# Side-chain edits in a minibinder against an Fe-S oxidoreductase

Target, an Fe-S oxidoreductase or one domain of it: MDGLMKCEGYPYAFDPKACQNCSGKCCIGESGYIWVTHEEINAIALKLSLSKEAFINNYLLKIRYRFTIKEIAYEGGYGCVFFDMEKKMCRIYDVRPQQCRTFPFWEYFKENIDEVVTECPGIIRL

Starting minibinder, 66 residues: GPSVEEVLAEAVRLLRRRGVTVSDDRVEDIRAIIRAAREHKGARLTAEEAERRYRRYALPLLDAPN

In silico complex, binder last:
């Protein structure tokens, strides 16, 4: 796989091989929100061998009728609670939420490329 | 510092200037984000910060069924 990922309307490409040397930049930084659906909650809870209730109580924050993954303080900013500080990677990578799977191709970044360039070493401006 | 409602009113105004449709439900989402930042992270977001974070992280909220 030597090809770059490209999406219509995005002024950049993404080289997924850059993730091999990335220290989990997409899991750390400013405080934000990783939203999870009930289907994703079920999948992650199963992966962690937790009941749904225990998973929600220990790892999620409810904002109105929606759930977001809790954060931890990390290096002067924040990190996802599932960020492995020793391995510098996501502990639940294989069941990570769709929001994390679509990074770095979020609609917001189409007009805010400097933010994603700062946060992802795989971005190549077109 | 400004109240949650003052920050919210200005954030909504900024979003609308960008052409973002801000329904009553979306107003409630923005309010909840501002409150959660204060309550859980000790962060008093400015209206500009609230507007930007809503645009960046609220894509799933904007697409949620009503």
């Amino acid at each position: 796989m030597d090809g770059l990922m490209k999406c219509e309307g995005y002024p950049y490409a993404f080289d997924p091989k850059a993730c091999q040397n990335c220290s989990g930049k997409c899991c750390i930084g400013e405080s934000g929100y990783i939203w999870v659906t009930h289907e994703e909650i079920n999948a992650i809870a199963l992966k962690l061998s937790l009941s749904k209730e225990a998973f929600i109580n220990n790892y999620l924050l409810k904002i109105r009728y929606r759930f977001t993954i809790k954060e931890i303080a990390y290096e002067g900013g924040y990190g996802c609670v599932f960020f492995d500080m020793e391995k510098k990677m996501c502990r639940i990578y294989d069941v990570r939420p769709q929001q994390c799977r679509t990074f770095p191709f979020w609609e917001y970044f189409k007009e805010n490329i400097d933010e994603v360039v700062t946060e992802c070493p795989g971005i190549i401006r077109l | 510092g400004p109240s949650v409602e003052e920050v919210l009113a200005e954030a909504v105004r900024l979003l609308r200037r960008r052409g973002v449709t801000v329904s009553d439900d979306r107003v409630e989402d923005i309010r909840a984000i501002i409150r959660a930042a204060r309550e859980h992270k000790g962060a008093r977001l400015t209206a500009e910060e609230a507007e930007r974070r809503y645009r960046r992280y609220a894509l799933p909220l904007l697409d949620a069924p009503n």

The target site has an aromatic middle (Y33, W35 and W106), an acidic patch (E30, E115 and E119) beside Y108 and F109, and a basic stretch carrying R64 and R66. The binder meets it with helix 2, helix 3 and the loop that follows.

All structures and outcomes here are computed predictions, and no binding has been measured. Each mutant is made from the incumbent, the best design so far, and compared with it.

## R to Q at position 55

Binder R55, in helix 3, rests against target Y108. With glutamine there, predicted affinity is about the same, and the incumbent stays. Q55 still touches the ring, so this contact probably does not need a charge.

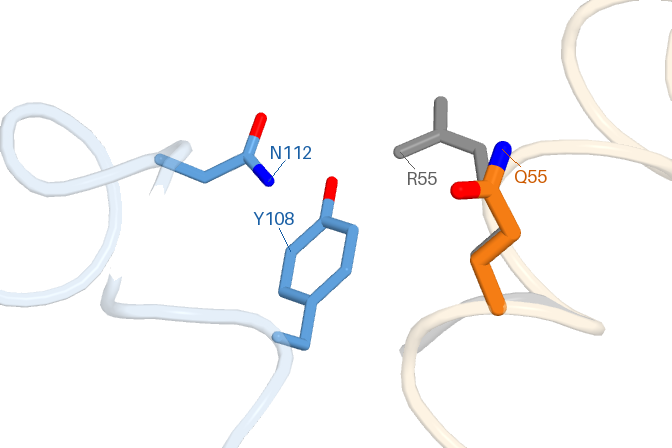
R to Q at position 55 near target Y108 and N112, with the old side chain gray, the new one orange and target residues blue. Each close-up shows one of several predicted models, with close polar atoms joined by dashes; the description keeps to bonds found in a majority of the models.

## Y to K at position 57

Binder Y57, in helix 3, lies against target G32, Y33 and W106, and hydrogen bonds to E30 and, through its backbone, to W35. The edit is expected to reduce affinity. Of those partners, lysine keeps only W106. A flexible, charged chain seems a poor substitute for a ring in these aromatic surroundings.

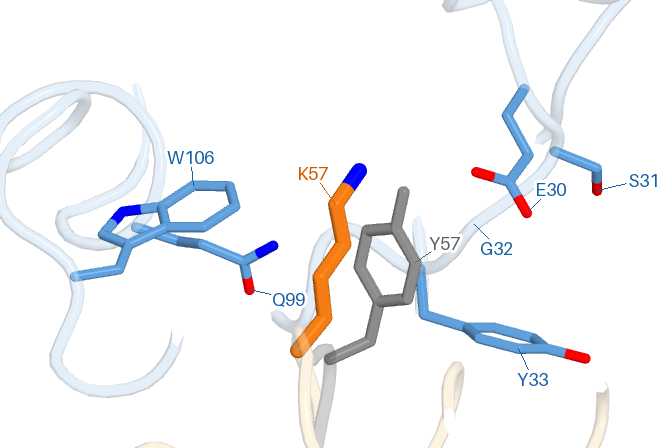
Y to K at position 57, with target E30, G32, Y33 and W106.

## R to L at position 55 and Y to I at position 57

Binder R55 touches target Y108, while binder Y57 links target E30 to the aromatic middle. Predicted binding is weaker. Leucine keeps the Y108 contact, and isoleucine touches target Y33 and W35 but lacks the tyrosine's hydrogen bonds. Position 57 is the likelier cause, though neither edit is tested alone.

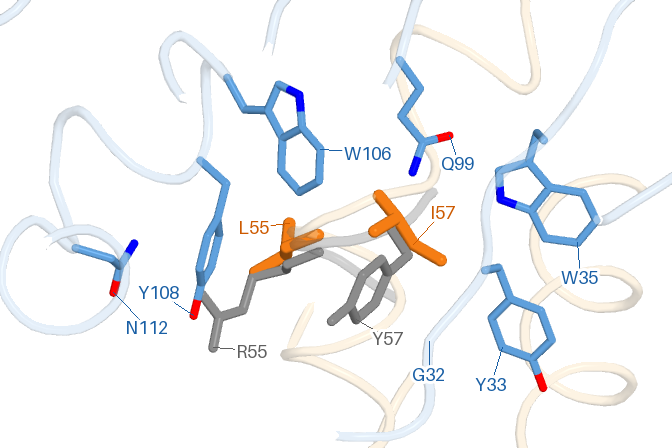
R to L at position 55 and Y to I at position 57, with target Y33, W35, W106 and Y108.

## R to F at position 55 and P to I at position 60

Binder R55 leans on target Y108, and P60, in the binder's final loop, has no steady partner. Predicted affinity falls. Phenylalanine stays on Y108 and isoleucine reaches target Q99 and W106, but binder R56 loses its salt bridge to target E30. That loss, or the loss of proline's rigidity, may outweigh the added packing.

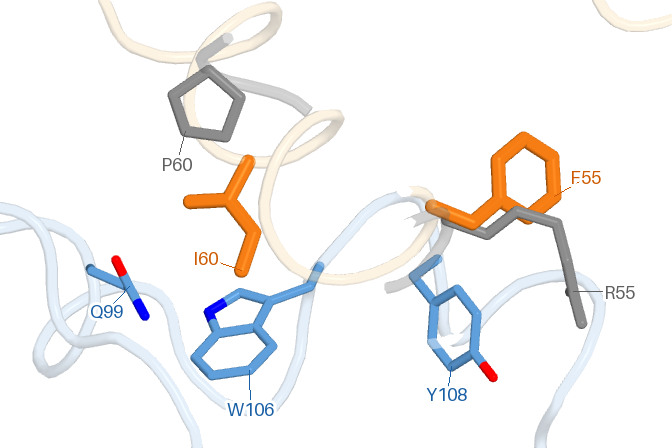
R to F at position 55 and P to I at position 60 near target Q99, W106 and Y108, with the old binder laid onto the new pose.

## A to M at position 32 and R to N at position 52

Binder A32, in helix 2, touches target R64. Binder R52, in helix 3, forms salt bridges with target E30 and E115 and contacts Y108. This mutant is expected to be a much weaker binder. Methionine keeps the R64 contact, while asparagine only hydrogen bonds to Y108. Losing charge at the acidic patch is a plausible cause, although methionine may contribute.

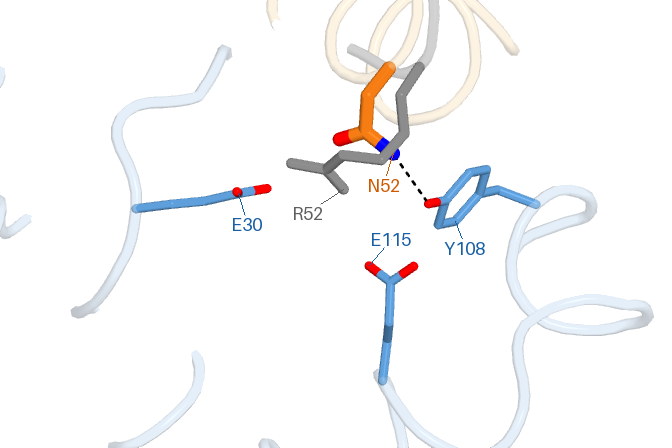
R to N at position 52, with target E30, Y108 and E115.

## R to P at position 55 and Y to F at position 57

In the incumbent, R55 contacts target Y108 and Y57 hydrogen bonds to target E30. Predicted affinity falls sharply. The mutant cannot be placed reliably on the target, so its contacts are unknown. Proline may disrupt helix 3, and phenylalanine lacks tyrosine's hydroxyl, but their effects cannot be separated.

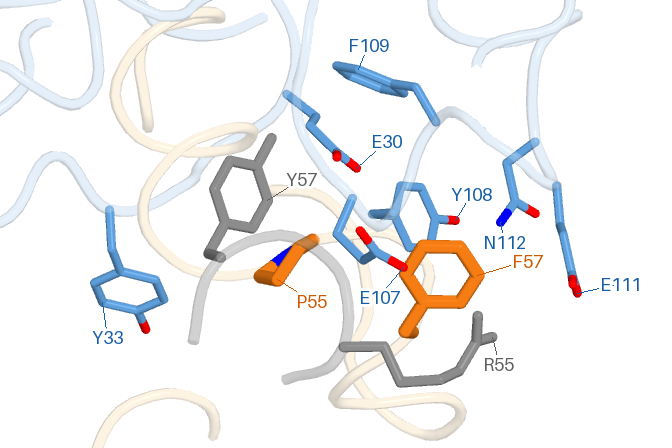
R to P at position 55 and Y to F at position 57, with the mutant laid onto the earlier design's pose near target E30, Y33 and Y108.

## R to N at position 56 and A to E at position 64

Binder R56, in helix 3, pairs with target E30, E115 and E119 and lies against Y108 and F109. Binder A64, in the final loop, has no steady contact. Together the edits are expected to reduce affinity greatly. Asparagine retains only Y108, glutamate finds no partner, and binder R52 loses its bridge to target E115. Weaker charge pairing probably explains this, though the added glutamate could share the blame.

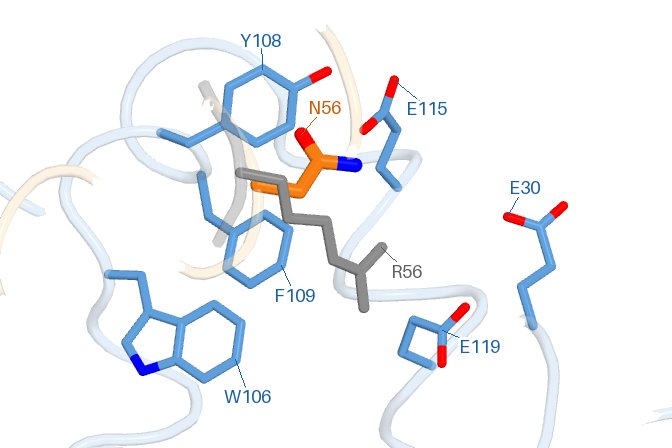
R to N at position 56, with target E30, Y108, F109, E115 and E119.

## L to Y at position 61

Binder L61, in the final loop, touches target W35 and R66. The edit is expected to enhance affinity, and this mutant becomes the incumbent. Tyrosine lies against target W35 and Q99. New hydrogen bonds also join the backbone of binder L62 to target R66, and binder N66 to the backbone of target Y65. The larger ring may help seat the whole loop.

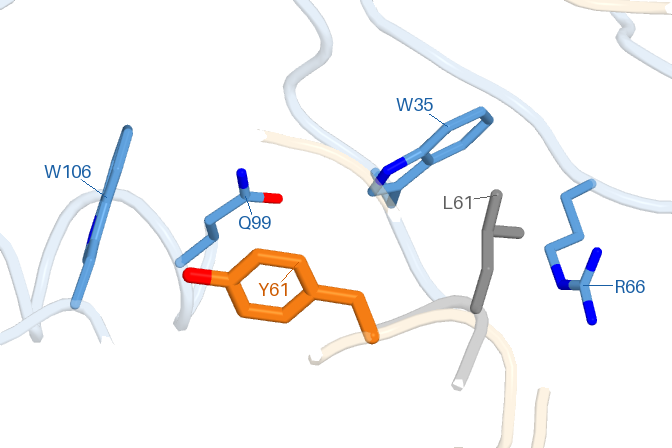
L to Y at position 61, with target W35, R66, Q99 and W106.

## R to K at position 53

In the new incumbent, R53 of helix 3 hydrogen bonds to the backbone of target S31. Predicted affinity rises, and lysine is carried forward. It keeps that bond and adds a salt bridge to target E30, while binder R56 gives up its own bridge to E30. The shorter side chain may place its charge better here.

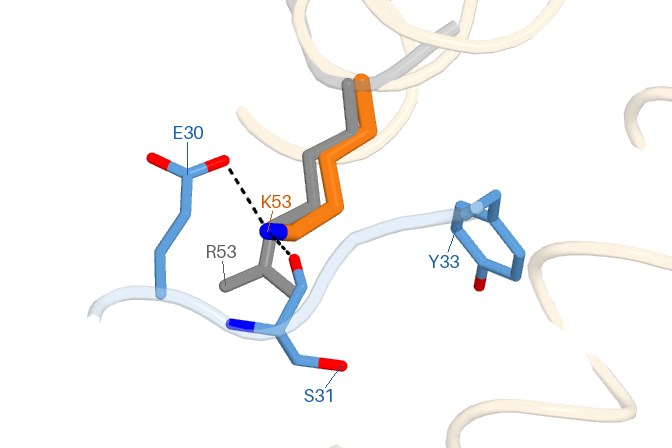
R to K at position 53, with target E30, S31 and Y33.

## T to E at position 21 and L to M at position 62

Both are binder loop positions: T21 has no steady contact, while L62 touches target R66 and bonds to it through the backbone. Predicted binding is essentially unchanged, so neither edit is kept. Glutamate stays unengaged, and methionine preserves the R66 interactions while adding target W35. An extra contact evidently need not bring a gain.

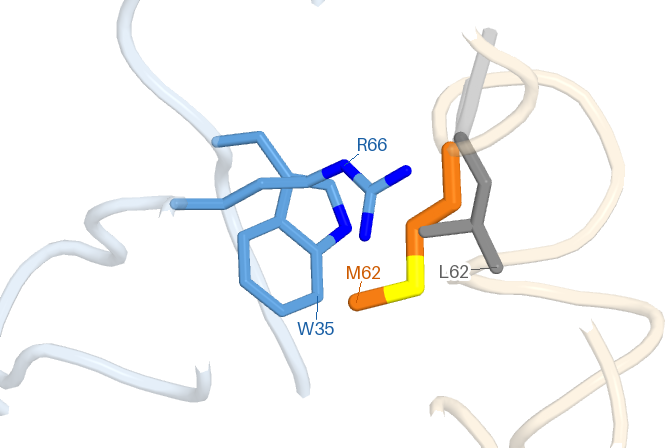
L to M at position 62, with target W35 and R66.

## I to L at position 33 and P to L at position 65

Binder I33, in helix 2, touches target Y33, while P65, near the binder's end, has no steady partner. Predicted binding is stronger, and both edits join the incumbent. Binder L33 contacts target Y33, W35 and I63, and binder L65 reaches target W35 and R66. Fuller nonpolar cover around W35 is a likely reason, but neither leucine can take the credit alone.

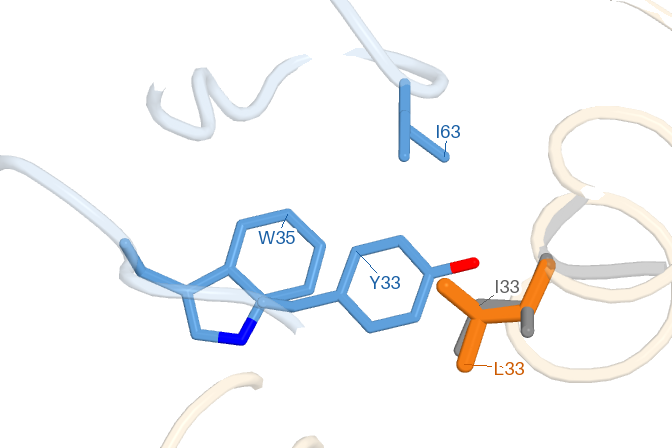
I to L at position 33, with target Y33, W35 and I63.

## R to Q at position 52

Binder R52 bridges target E30 and E115. With this single edit, predicted affinity falls steeply. Glutamine makes no steady contact with the target, which suggests that a neutral amide cannot replace the positive charge between these carboxylates.

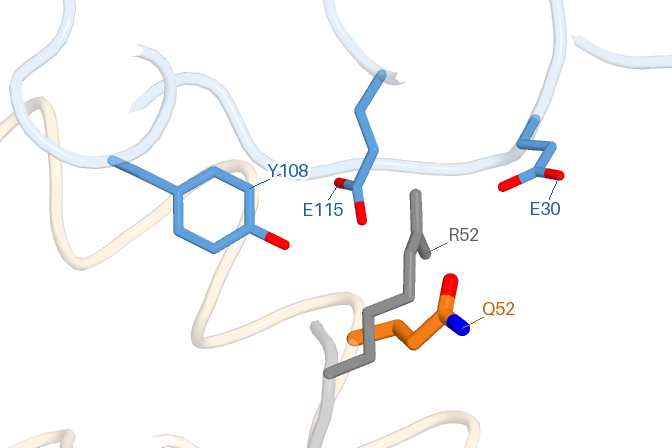
R to Q at position 52, with target E30, Y108 and E115.

## A to S at position 58 and Y to M at position 61

Binder A58, in helix 3, only grazes target W35, while binder Y61 lies against target W35 and Q99. The mutant is expected to be a weaker binder. Serine remains marginal, methionine keeps only Q99, and binder L65 loses contact with target R66. The loop may sit less well without its ring.

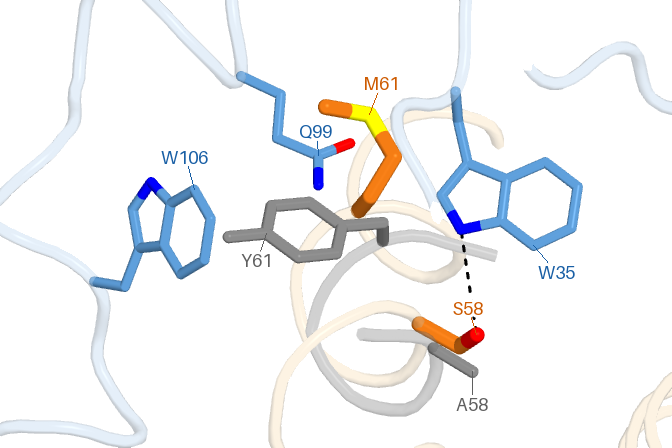
A to S at position 58 and Y to M at position 61, with target W35, Q99 and W106.

## D to S at position 25

Binder D25, in helix 2, holds target R64 by a salt bridge and a backbone hydrogen bond. Predicted affinity barely moves, and aspartate stays. Serine keeps the backbone bond, so the salt bridge appears dispensable, perhaps because binder D29 also pairs with that arginine.

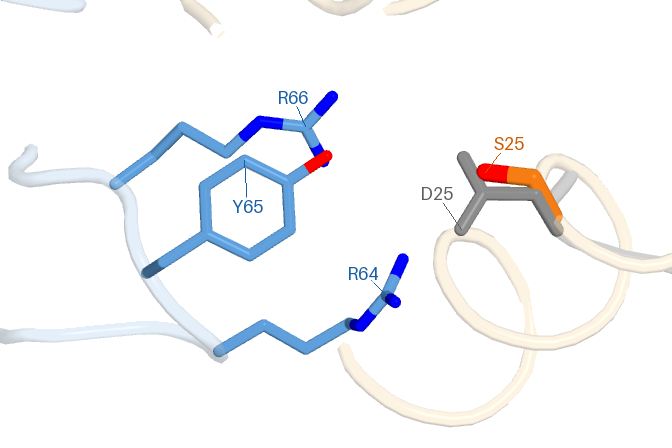
D to S at position 25, with target R64, Y65 and R66.

## Y to M at position 61

Binder Y61, which contacts target W35 and Q99, now changes alone. The edit is expected to reduce affinity, even without serine at position 58. Methionine touches target W35, Q99 and W106, but target R66 loses its hydrogen bond to the backbone of binder L62 and its contact with binder L65. Both methionine mutants thus suggest that tyrosine helps position the neighboring loop residues.

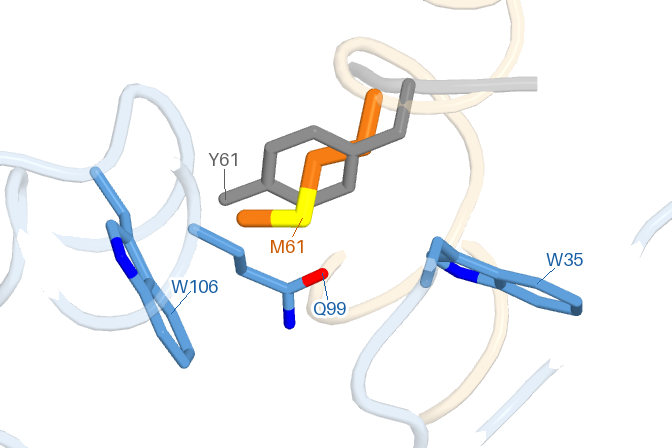
Y to M at position 61, with target W35, Q99 and W106.

## E to Q at position 10

Binder E10, in helix 1, has no steady target contact. Predicted binding holds about level, and the edit is not kept. Glutamine is also away from the interface, which probably explains the indifference.

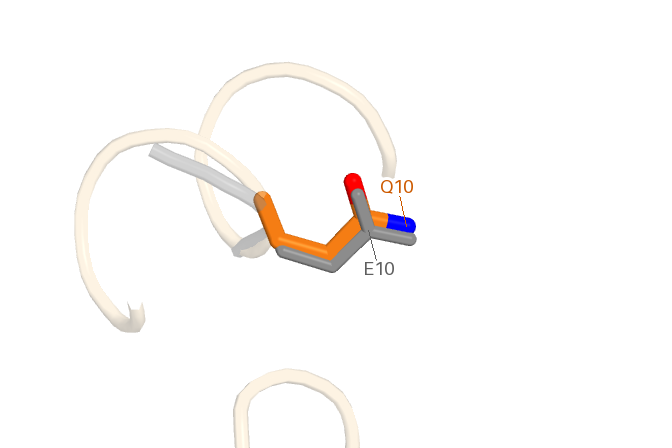
E to Q at position 10, with no target residue near enough to draw.

## E to Q at position 28

Binder E28, in helix 2, rests against target R64 without forming a salt bridge. Expected affinity is much the same, so the incumbent stands. Glutamine makes the same contact, which seems to depend on shape more than charge.

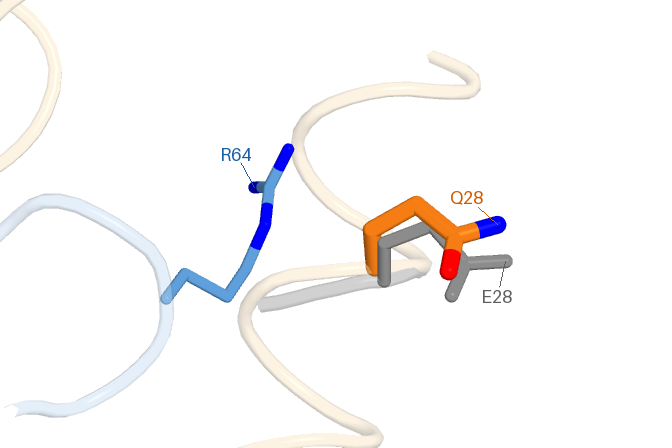
E to Q at position 28, with target R64.

## K to W at position 41 and R to N at position 52

Binder K41, in helix 2, pairs with target E71, touches Y33, and hydrogen bonds to S31, the G32 backbone and, through its own backbone, Y78. Binder R52 bridges target E30 and E115. Predicted affinity falls. Tryptophan trades the polar network for packing against target Y33, L61 and Y78, and asparagine only hydrogen bonds to target Y108.

The lost charges are a likely cause. The drop is milder than in the other position 52 mutants, but those differ in other ways too, so it does not establish that tryptophan helps.

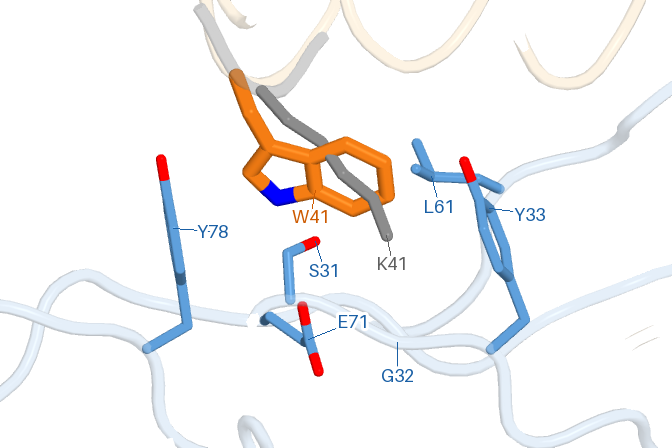
K to W at position 41, with target S31, Y33, L61, E71 and Y78.

## The final design and what the predictions favor

The best design overall: GPSVEEVLAEAVRLLRRRGVTVSDDRVEDIRALIRAAREHKGARLTAEEAERKYRRYALPYLDALN

It carries L to Y at position 61, R to K at position 53, I to L at position 33 and P to L at position 65. Its interface is modelled with confidence, and it is expected to be a much stronger binder than the start.

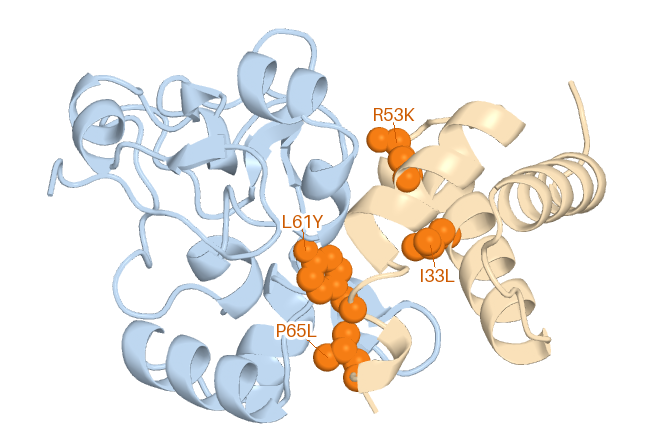
The whole final complex, with the target pale blue, the binder pale orange and side chains that differ from the start as orange spheres.

At the target's acidic patch, the predictions favor positive charge from binder R52, K53 and R56, with the clearest evidence at position 52. In the aromatic middle they favor binder Y57, which combines ring packing with a hydrogen bond to target E30. Around target W35 they favor binder Y61 and, as a pair, leucines at positions 33 and 65.

Binder D29 pairs with target R64 and R66, and binder K41 with target E71, though neither is tested alone. Binder positions 10, 25, 28 and 55 each tolerate a neutral polar replacement.

The predictions argue against neutral amides facing the acidic patch, lysine or probably isoleucine at position 57, and methionine at position 61. Proline within helix 3 is also suspect. Added packing appears most useful when the main salt bridges and the loop's backbone bond to target R66 survive.